The target is a DUF190 domain-containing protein from Cyanophyceae.

Target sequence: MSSWEKLTIYEKLTIYIDESDHWHGKPLSTALIEEARKQGLIGATVTRGIEGFGVRQHHQIHTARIMELADLPIVVTLIDRAEAIAQFLPTVQAMVTVGLVTQETINVVHHAIQLPLNQNKDGNC

Starting binder: MKLDLSRPSEVEVRRLEDGRWRAILDDPERIRELGLTPRQAAALRATGRTKREAIRKLMRAFREIIRAAA

Predicted structure:
Amino acid sequence: MSSWEKLTIYEKLTIYIDESDHWHGKPLSTALIEEARKQGLIGATVTRGIEGFGVRQHHQIHTARIMELADLPIVVTLIDRAEAIAQFLPTVQAMVTVGLVTQETINVVHHAIQLPLNQNKDGNC
Amino acid sequence: MKLDLSRPSEVEVRRLEDGRWRAILDDPERIRELGLTPRQAAALRATGRTKREAIRKLMRAFREIIRAAA
């Protein structure tokens, strides 16, 4: 008996930028999260790397103090529906002028969500 | 009134007799919501040597269709 296995699939978008990147006067990672929220993505996570090198040739000069503060890698991760990621991607491409963005398909094995309870007391439109 | 909840893609996979894997995205409500043509909807299937490959191919096709439909 051949049977179909049902899987729940999200897309994962991973954005690699530097801590010093800014968008309109605020940290780029903060700006990316704010845009994701505006566009209705269900979540985003920012991770700071403790060390790394990458696509940007930043000027690593100066004193040890500046080296400690400068340009740690930042990773912004979003996991969401394929259509949400696809609609958000142009925004990411416009905001991330230097950096790496990857996308992959992931299997969701558990997603506990809380349904809105306080809405729709008015059953009418 | 808007349906709540993030709705992940529901994909169905099965192993074929020759050992390959077939994946389909059979979600009529989502197809309707996205305004996909019957031809686009029919393209929401893929075959791969592994389950992961079949799903990856399927989602690539889906992403291309979503982008074109926007």

All structures and binding outcomes here are model predictions, not measurements.

## Round 1: E17->P

What does E17->P do in a loop of the binder? Predicted affinity is essentially unchanged. Neither glutamate nor proline makes a steady contact with the target, which probably explains why losing a charge and stiffening the backbone matter so little. The starting design remains the reference, the best so far.

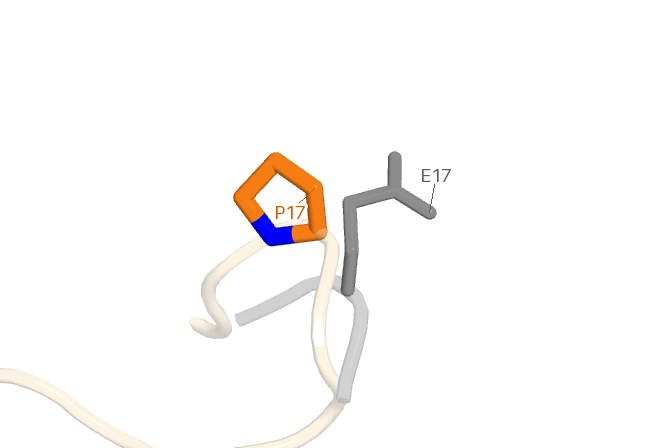
E17->P, with the old side chain in gray and the new in orange; target residues, blue in these close-ups, are too distant to appear. The close-ups each come from a single predicted structure, whose polar contacts are dashed; the discussion ignores those that don't recur across predictions.

## Round 2: K51->E

How does the binder respond to K51->E in its third helix? It is predicted to bind more weakly, and the mutation is dropped. K51 forms a salt bridge with target E5, whereas the glutamate variant has no reliable binding pose. Reversing the charge likely replaces an attraction with a repulsion.

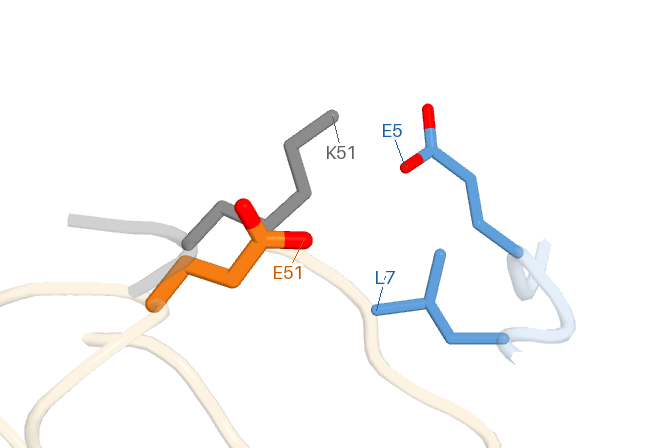
K51->E beside target E5 and L7.

## Round 3: E12->N

What follows from E12->N in the binder's first strand? Predicted affinity holds about level, so the reference stands. E12 lies against target W4 and K6, while the shorter, neutral asparagine keeps only W4. Elsewhere, binder F62 gains contact with target E83, and binder M59 and R63 lose their hold on target T105. Removing this negative charge seems to offer little in itself.

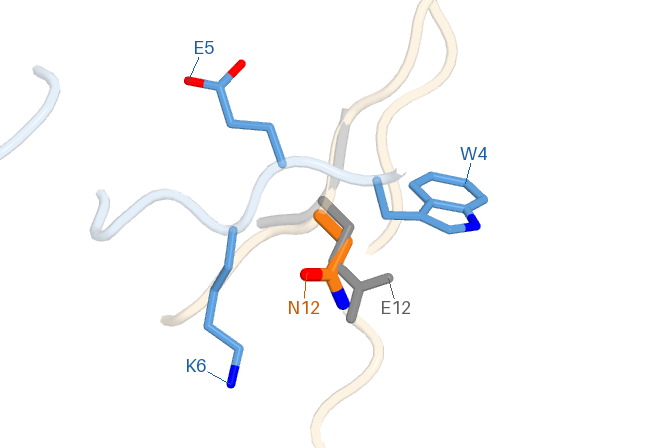
E12->N with target W4, E5 and K6.

## Round 4: I66->Q

How does I66->Q fare, late in the third helix? It is predicted to diminish binding and is set aside. I66 rests on A82, E83 and A86 of a target helix, and with glutamine the model cannot place the binder with confidence. A flexible polar amide is probably a poor substitute for isoleucine's hydrocarbon on this alanine-rich surface.

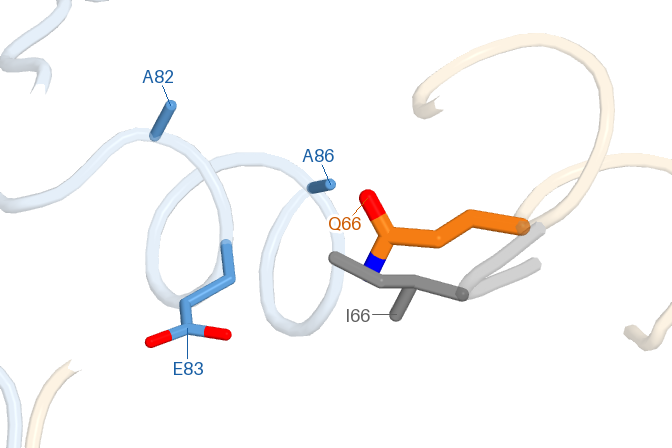
I66->Q next to target A82, E83 and A86.

## Round 5: E10->V

What is the effect of E10->V in the first strand? Predicted binding is much the same, and E10 stays. Glutamate only grazes target L7, while valine leans on target K6. Valine generally suits strands, but neither that preference nor the new contact brings a clear benefit.

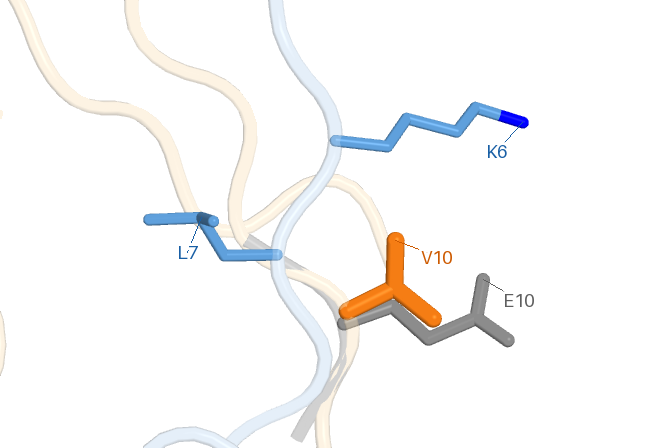
E10->V near target K6 and L7.

## Round 6: E12->M

What happens with E12->M? Predicted affinity rises sharply, and this design becomes the reference. Methionine touches the same target residues as glutamate, W4 and K6, so the difference may lie in the quality of the fit. Its long, nonpolar chain suits a tryptophan ring and the hydrocarbon stem of a lysine, and it offers reach that asparagine lacked.

Elsewhere, binder L5 meets target L41, and binder S9 adds a hydrogen bond to the backbone of target I9. Binder R7 also approaches target R81, a like charge.

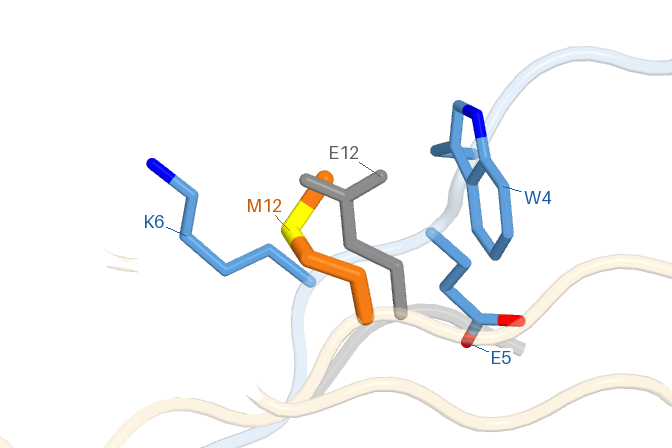
E12->M alongside target W4, E5 and K6.

## Round 7: L3->F + M12->R

What comes of L3->F + M12->R? The pair leaves predicted affinity about where it was and is not adopted. In the binder's opening loop, L3 touches target E83 and A84, but phenylalanine retains only E83. Arginine covers target W4 and K6 as methionine does, while the binder's L5 and R7 lose their encounters with target L41 and R81. Position 12 may accept a long, positive side chain, although the two mutations could be offsetting each other.

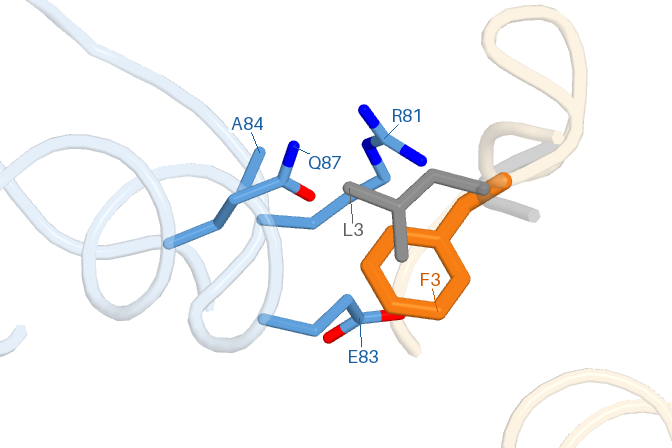
L3->F with target R81, E83, A84 and Q87.

## Round 8: K51->V

Where does K51->V take the design? Predicted affinity falls, so lysine stays. The salt bridge to target E5 disappears, and valine merely brushes target L7. Binder P8 gains contact with target T8 and Y10, while binder S9 loses Y10 and its added hydrogen bond. Since both neutral and acidic replacements are predicted to weaken binding, the salt bridge itself appears valuable.

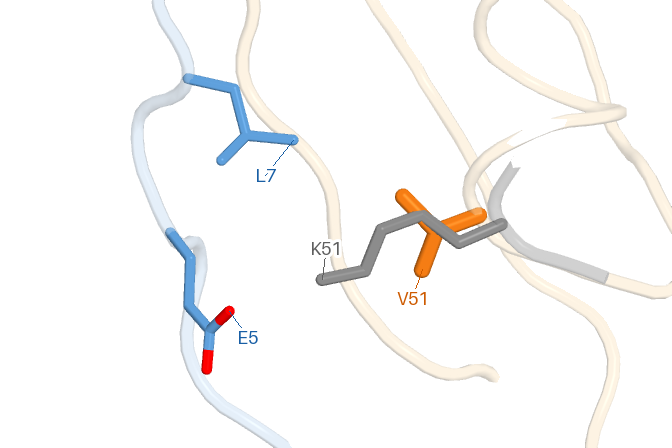
K51->V beside target E5 and L7.

## Round 9: L5->E + L34->F

How does the combination L5->E + L34->F perform? It is predicted to bind about as tightly as the reference, which is retained. L5, in the opening loop, nestles against target G40, L41, I42 and R81, and glutamate trades that packing for a backbone hydrogen bond to R81. In the first helix, phenylalanine touches target E83 just as L34 does. Binder P8 again gains target T8 and Y10 as binder S9 loosens, so the loop may have alternative ways to settle.

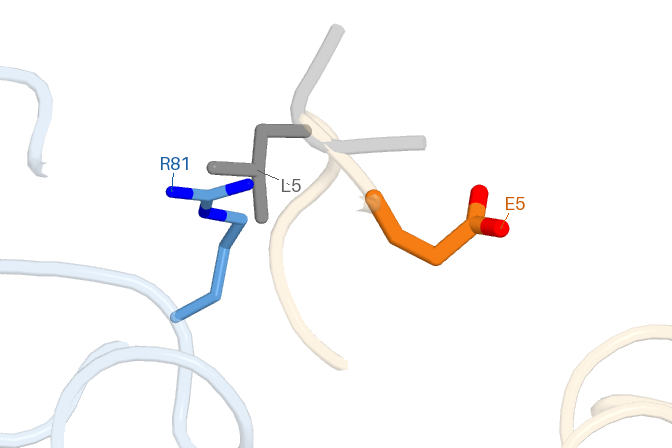
L5->E near target R81, with the old binder superimposed on the new pose.

## Round 10: I66->V

What does I66->V change? The binder is predicted to bind far more weakly, and isoleucine is kept. In the reference, I66 contacts target E83 and A86, but valine, just one carbon smaller, has no lasting contact. The opening loop also rearranges around target R81 and loses L41. Together with the glutamine result, this suggests that position 66 needs both hydrophobic character and sufficient reach.

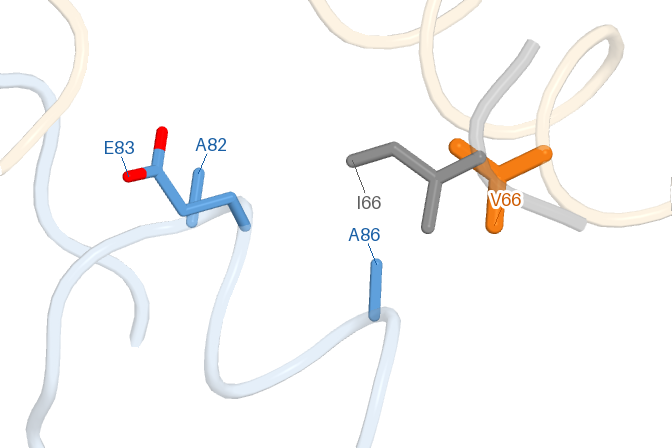
I66->V facing target A82, E83 and A86.

## Round 11: S9->T

What results from S9->T at the start of the first strand? It is predicted to boost binding and joins E12->M in the new reference. Threonine preserves the backbone pairing with target I9, though it gives up serine's additional hydrogen bond there and its contacts with target Y10 and R81.

The preceding loop shifts too. Binder S6 forms a backbone hydrogen bond with target Y10, and binder P8 settles on target T8 and Y10. Contacts with target L41 and R81 fade, including the like-charge approach of binder R7. Threonine's branched side chain favors an extended backbone, which may steady the strand pairing.

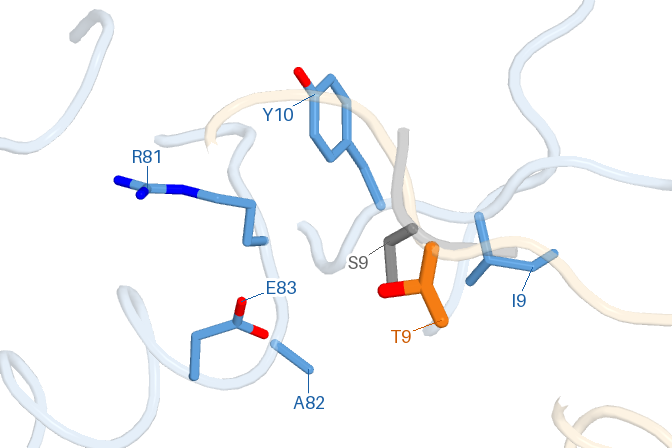
S9->T with target I9, Y10, R81, A82 and E83.

## Round 12: K51->H + M59->N

What do K51->H + M59->N do in the third helix? Predicted affinity falls steeply, and both are discarded. In the reference, K51 pairs with target E5 and M59 lies across target I9 and T105; the variant yields no dependable pose. Histidine is shorter than lysine and mostly neutral, and asparagine is shorter and more polar than methionine. This round cannot divide the loss between them.

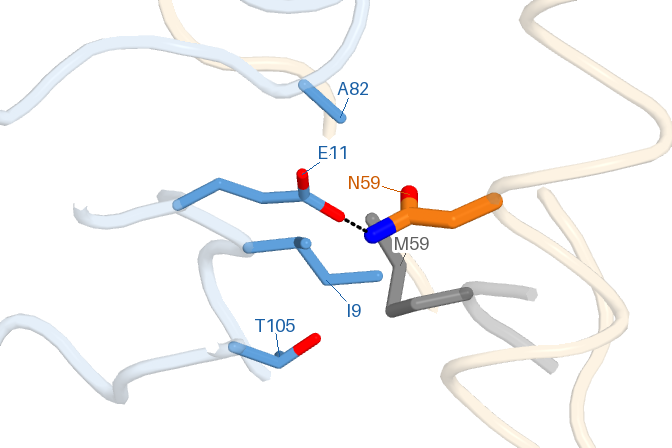
M59->N among target I9, E11, A82 and T105.

## Round 13: M59->N

And what of M59->N alone? It too is predicted to diminish binding greatly, leaving the reference in place. Even with K51 intact, methionine's contacts with target I9 and T105 give way to an uncertain pose. A small amide probably cannot cover this partly hydrophobic patch of strand. This mutation is enough to explain the previous round, so histidine's own effect remains unknown.

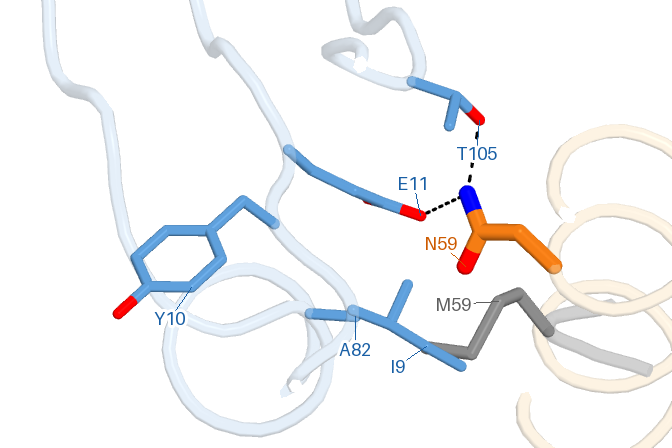
M59->N with target I9, Y10, E11, A82 and T105.

## Round 14: M12->K + R45->Q

How does M12->K + R45->Q compare with the reference? The design is predicted to bind more tightly, and both mutations are carried forward. M12 touches target W4, E5 and K6 in the reference, while lysine keeps only W4. Position 45, in the third strand, has no steady target contact before or after, and binder R63 loses its hydrogen bond to target T105.

These contacts do not explain the gain. Lysine can interact favorably with an aromatic ring, but neither mutation is tested alone, so neither can take the credit.

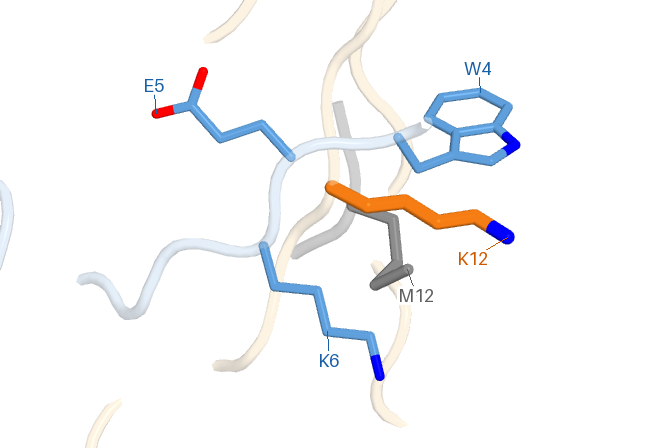
M12->K beside target W4, E5 and K6.

## Round 15: T9->S

What does T9->S do in this background? Predicted affinity falls a long way, and threonine stays. T9 pairs with the backbone of target I9, whereas serine now only skims target L7 and T8. Binder S6 loses its bond to target Y10, and binder P8 leaves target V108 and H111. New contacts from binder K12, I55 and R63 evidently do not compensate. Serine supported the pairing in earlier designs, so threonine seems to make it more robust.

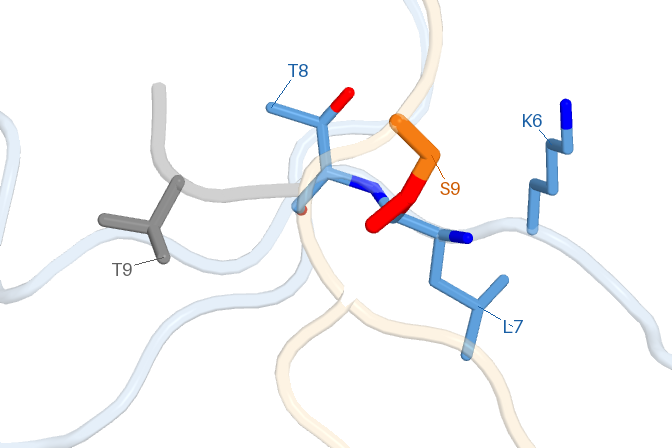
T9->S near target K6, L7 and T8, with the old binder overlaid on the new pose.

## Round 16: R14->K

What difference does R14->K make in the first strand? Predicted binding barely moves, and the reference keeps R14. Both residues lie against target W4. Each offers a long stem and a positive tip, which seems sufficient here.

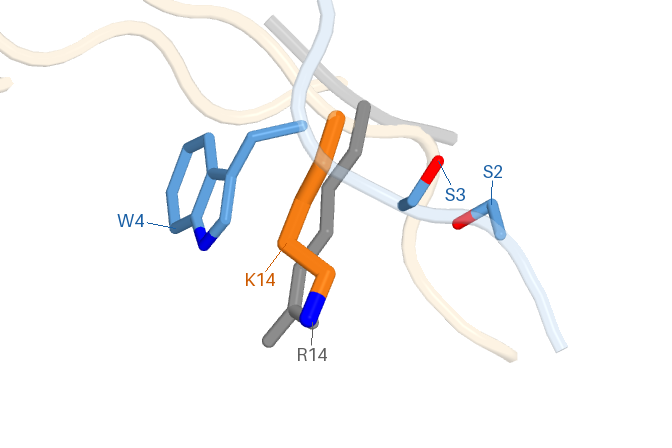
R14->K with target S2, S3 and W4.

## Round 17: F62->E

What is the result of F62->E in the third helix? The binder is predicted to bind much more weakly, and the mutation is rejected. F62 rests on target A82, while glutamate puts a negative charge near target E83. Binder I66 also loses target A82, and binder P8 loses target H111. New interactions, including a hydrogen bond from binder E10 to target T8 and a salt bridge from binder D26 to target K6, fail to make up the difference. Lost hydrophobic packing and charge repulsion probably both contribute.

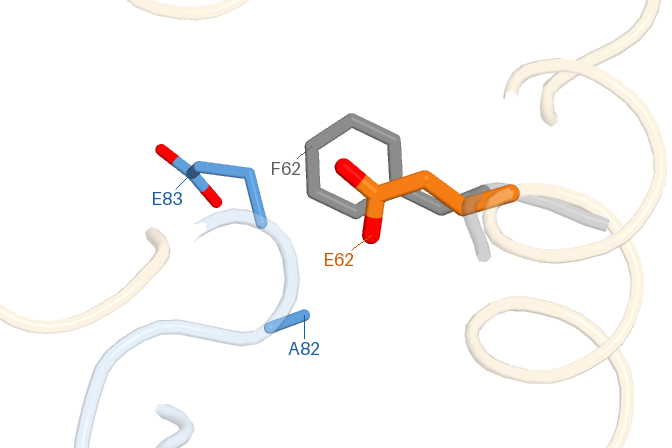
F62->E next to target A82 and E83.

## What the predictions favor

The best design comes from round 14 and carries S9->T + E12->K + R45->Q. It is predicted to bind far more tightly than the starting binder, with a confidently modelled interface.

Final binder: MKLDLSRPTEVKVRRLEDGRWRAILDDPERIRELGLTPRQAAALQATGRTKREAIRKLMRAFREIIRAAA

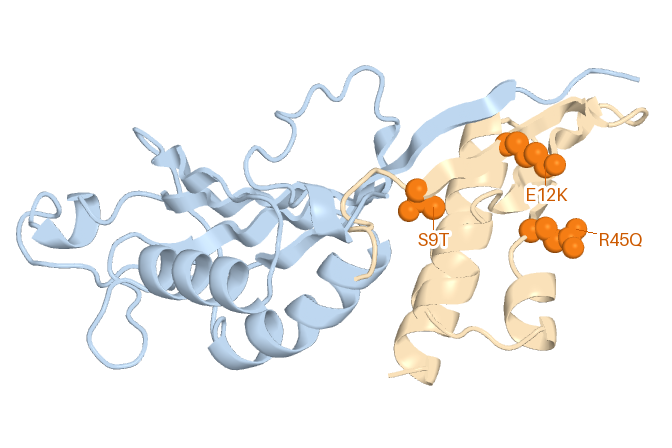
The final complex, with the target in pale blue, the binder in pale orange and the side chains that differ from the start as orange spheres.

The predictions favor a binder that pairs a strand with the target's, here through the backbones of binder T9, V11 and V13 and target I9, L7 and E5. Threonine is preferred to serine at position 9. Just before it, binder P8 sits against target T8, Y10, V108 and H111.

Binder positions 12, 14, 22 and 24 surround target W4. Long side chains without a negative charge appear to suit position 12, with methionine giving the clearest isolated gain, and either arginine or lysine serves at 14.

The third helix needs sizeable hydrophobic residues: binder M59 over target I9 and T105, and binder F62 and I66 against the target helix around A82 and E83. Positive side chains meet the target's acids, with binder K51 at E5, R63 at E11 and R30 at E83, though only K51 is tested by mutation.

Binder positions 10 and 17 tolerate the substitutions tried. The changes to avoid, on these predictions, are removing the positive charge at 51, placing an acid at 62, putting a polar amide at 59 or 66, and shortening I66 even by one carbon.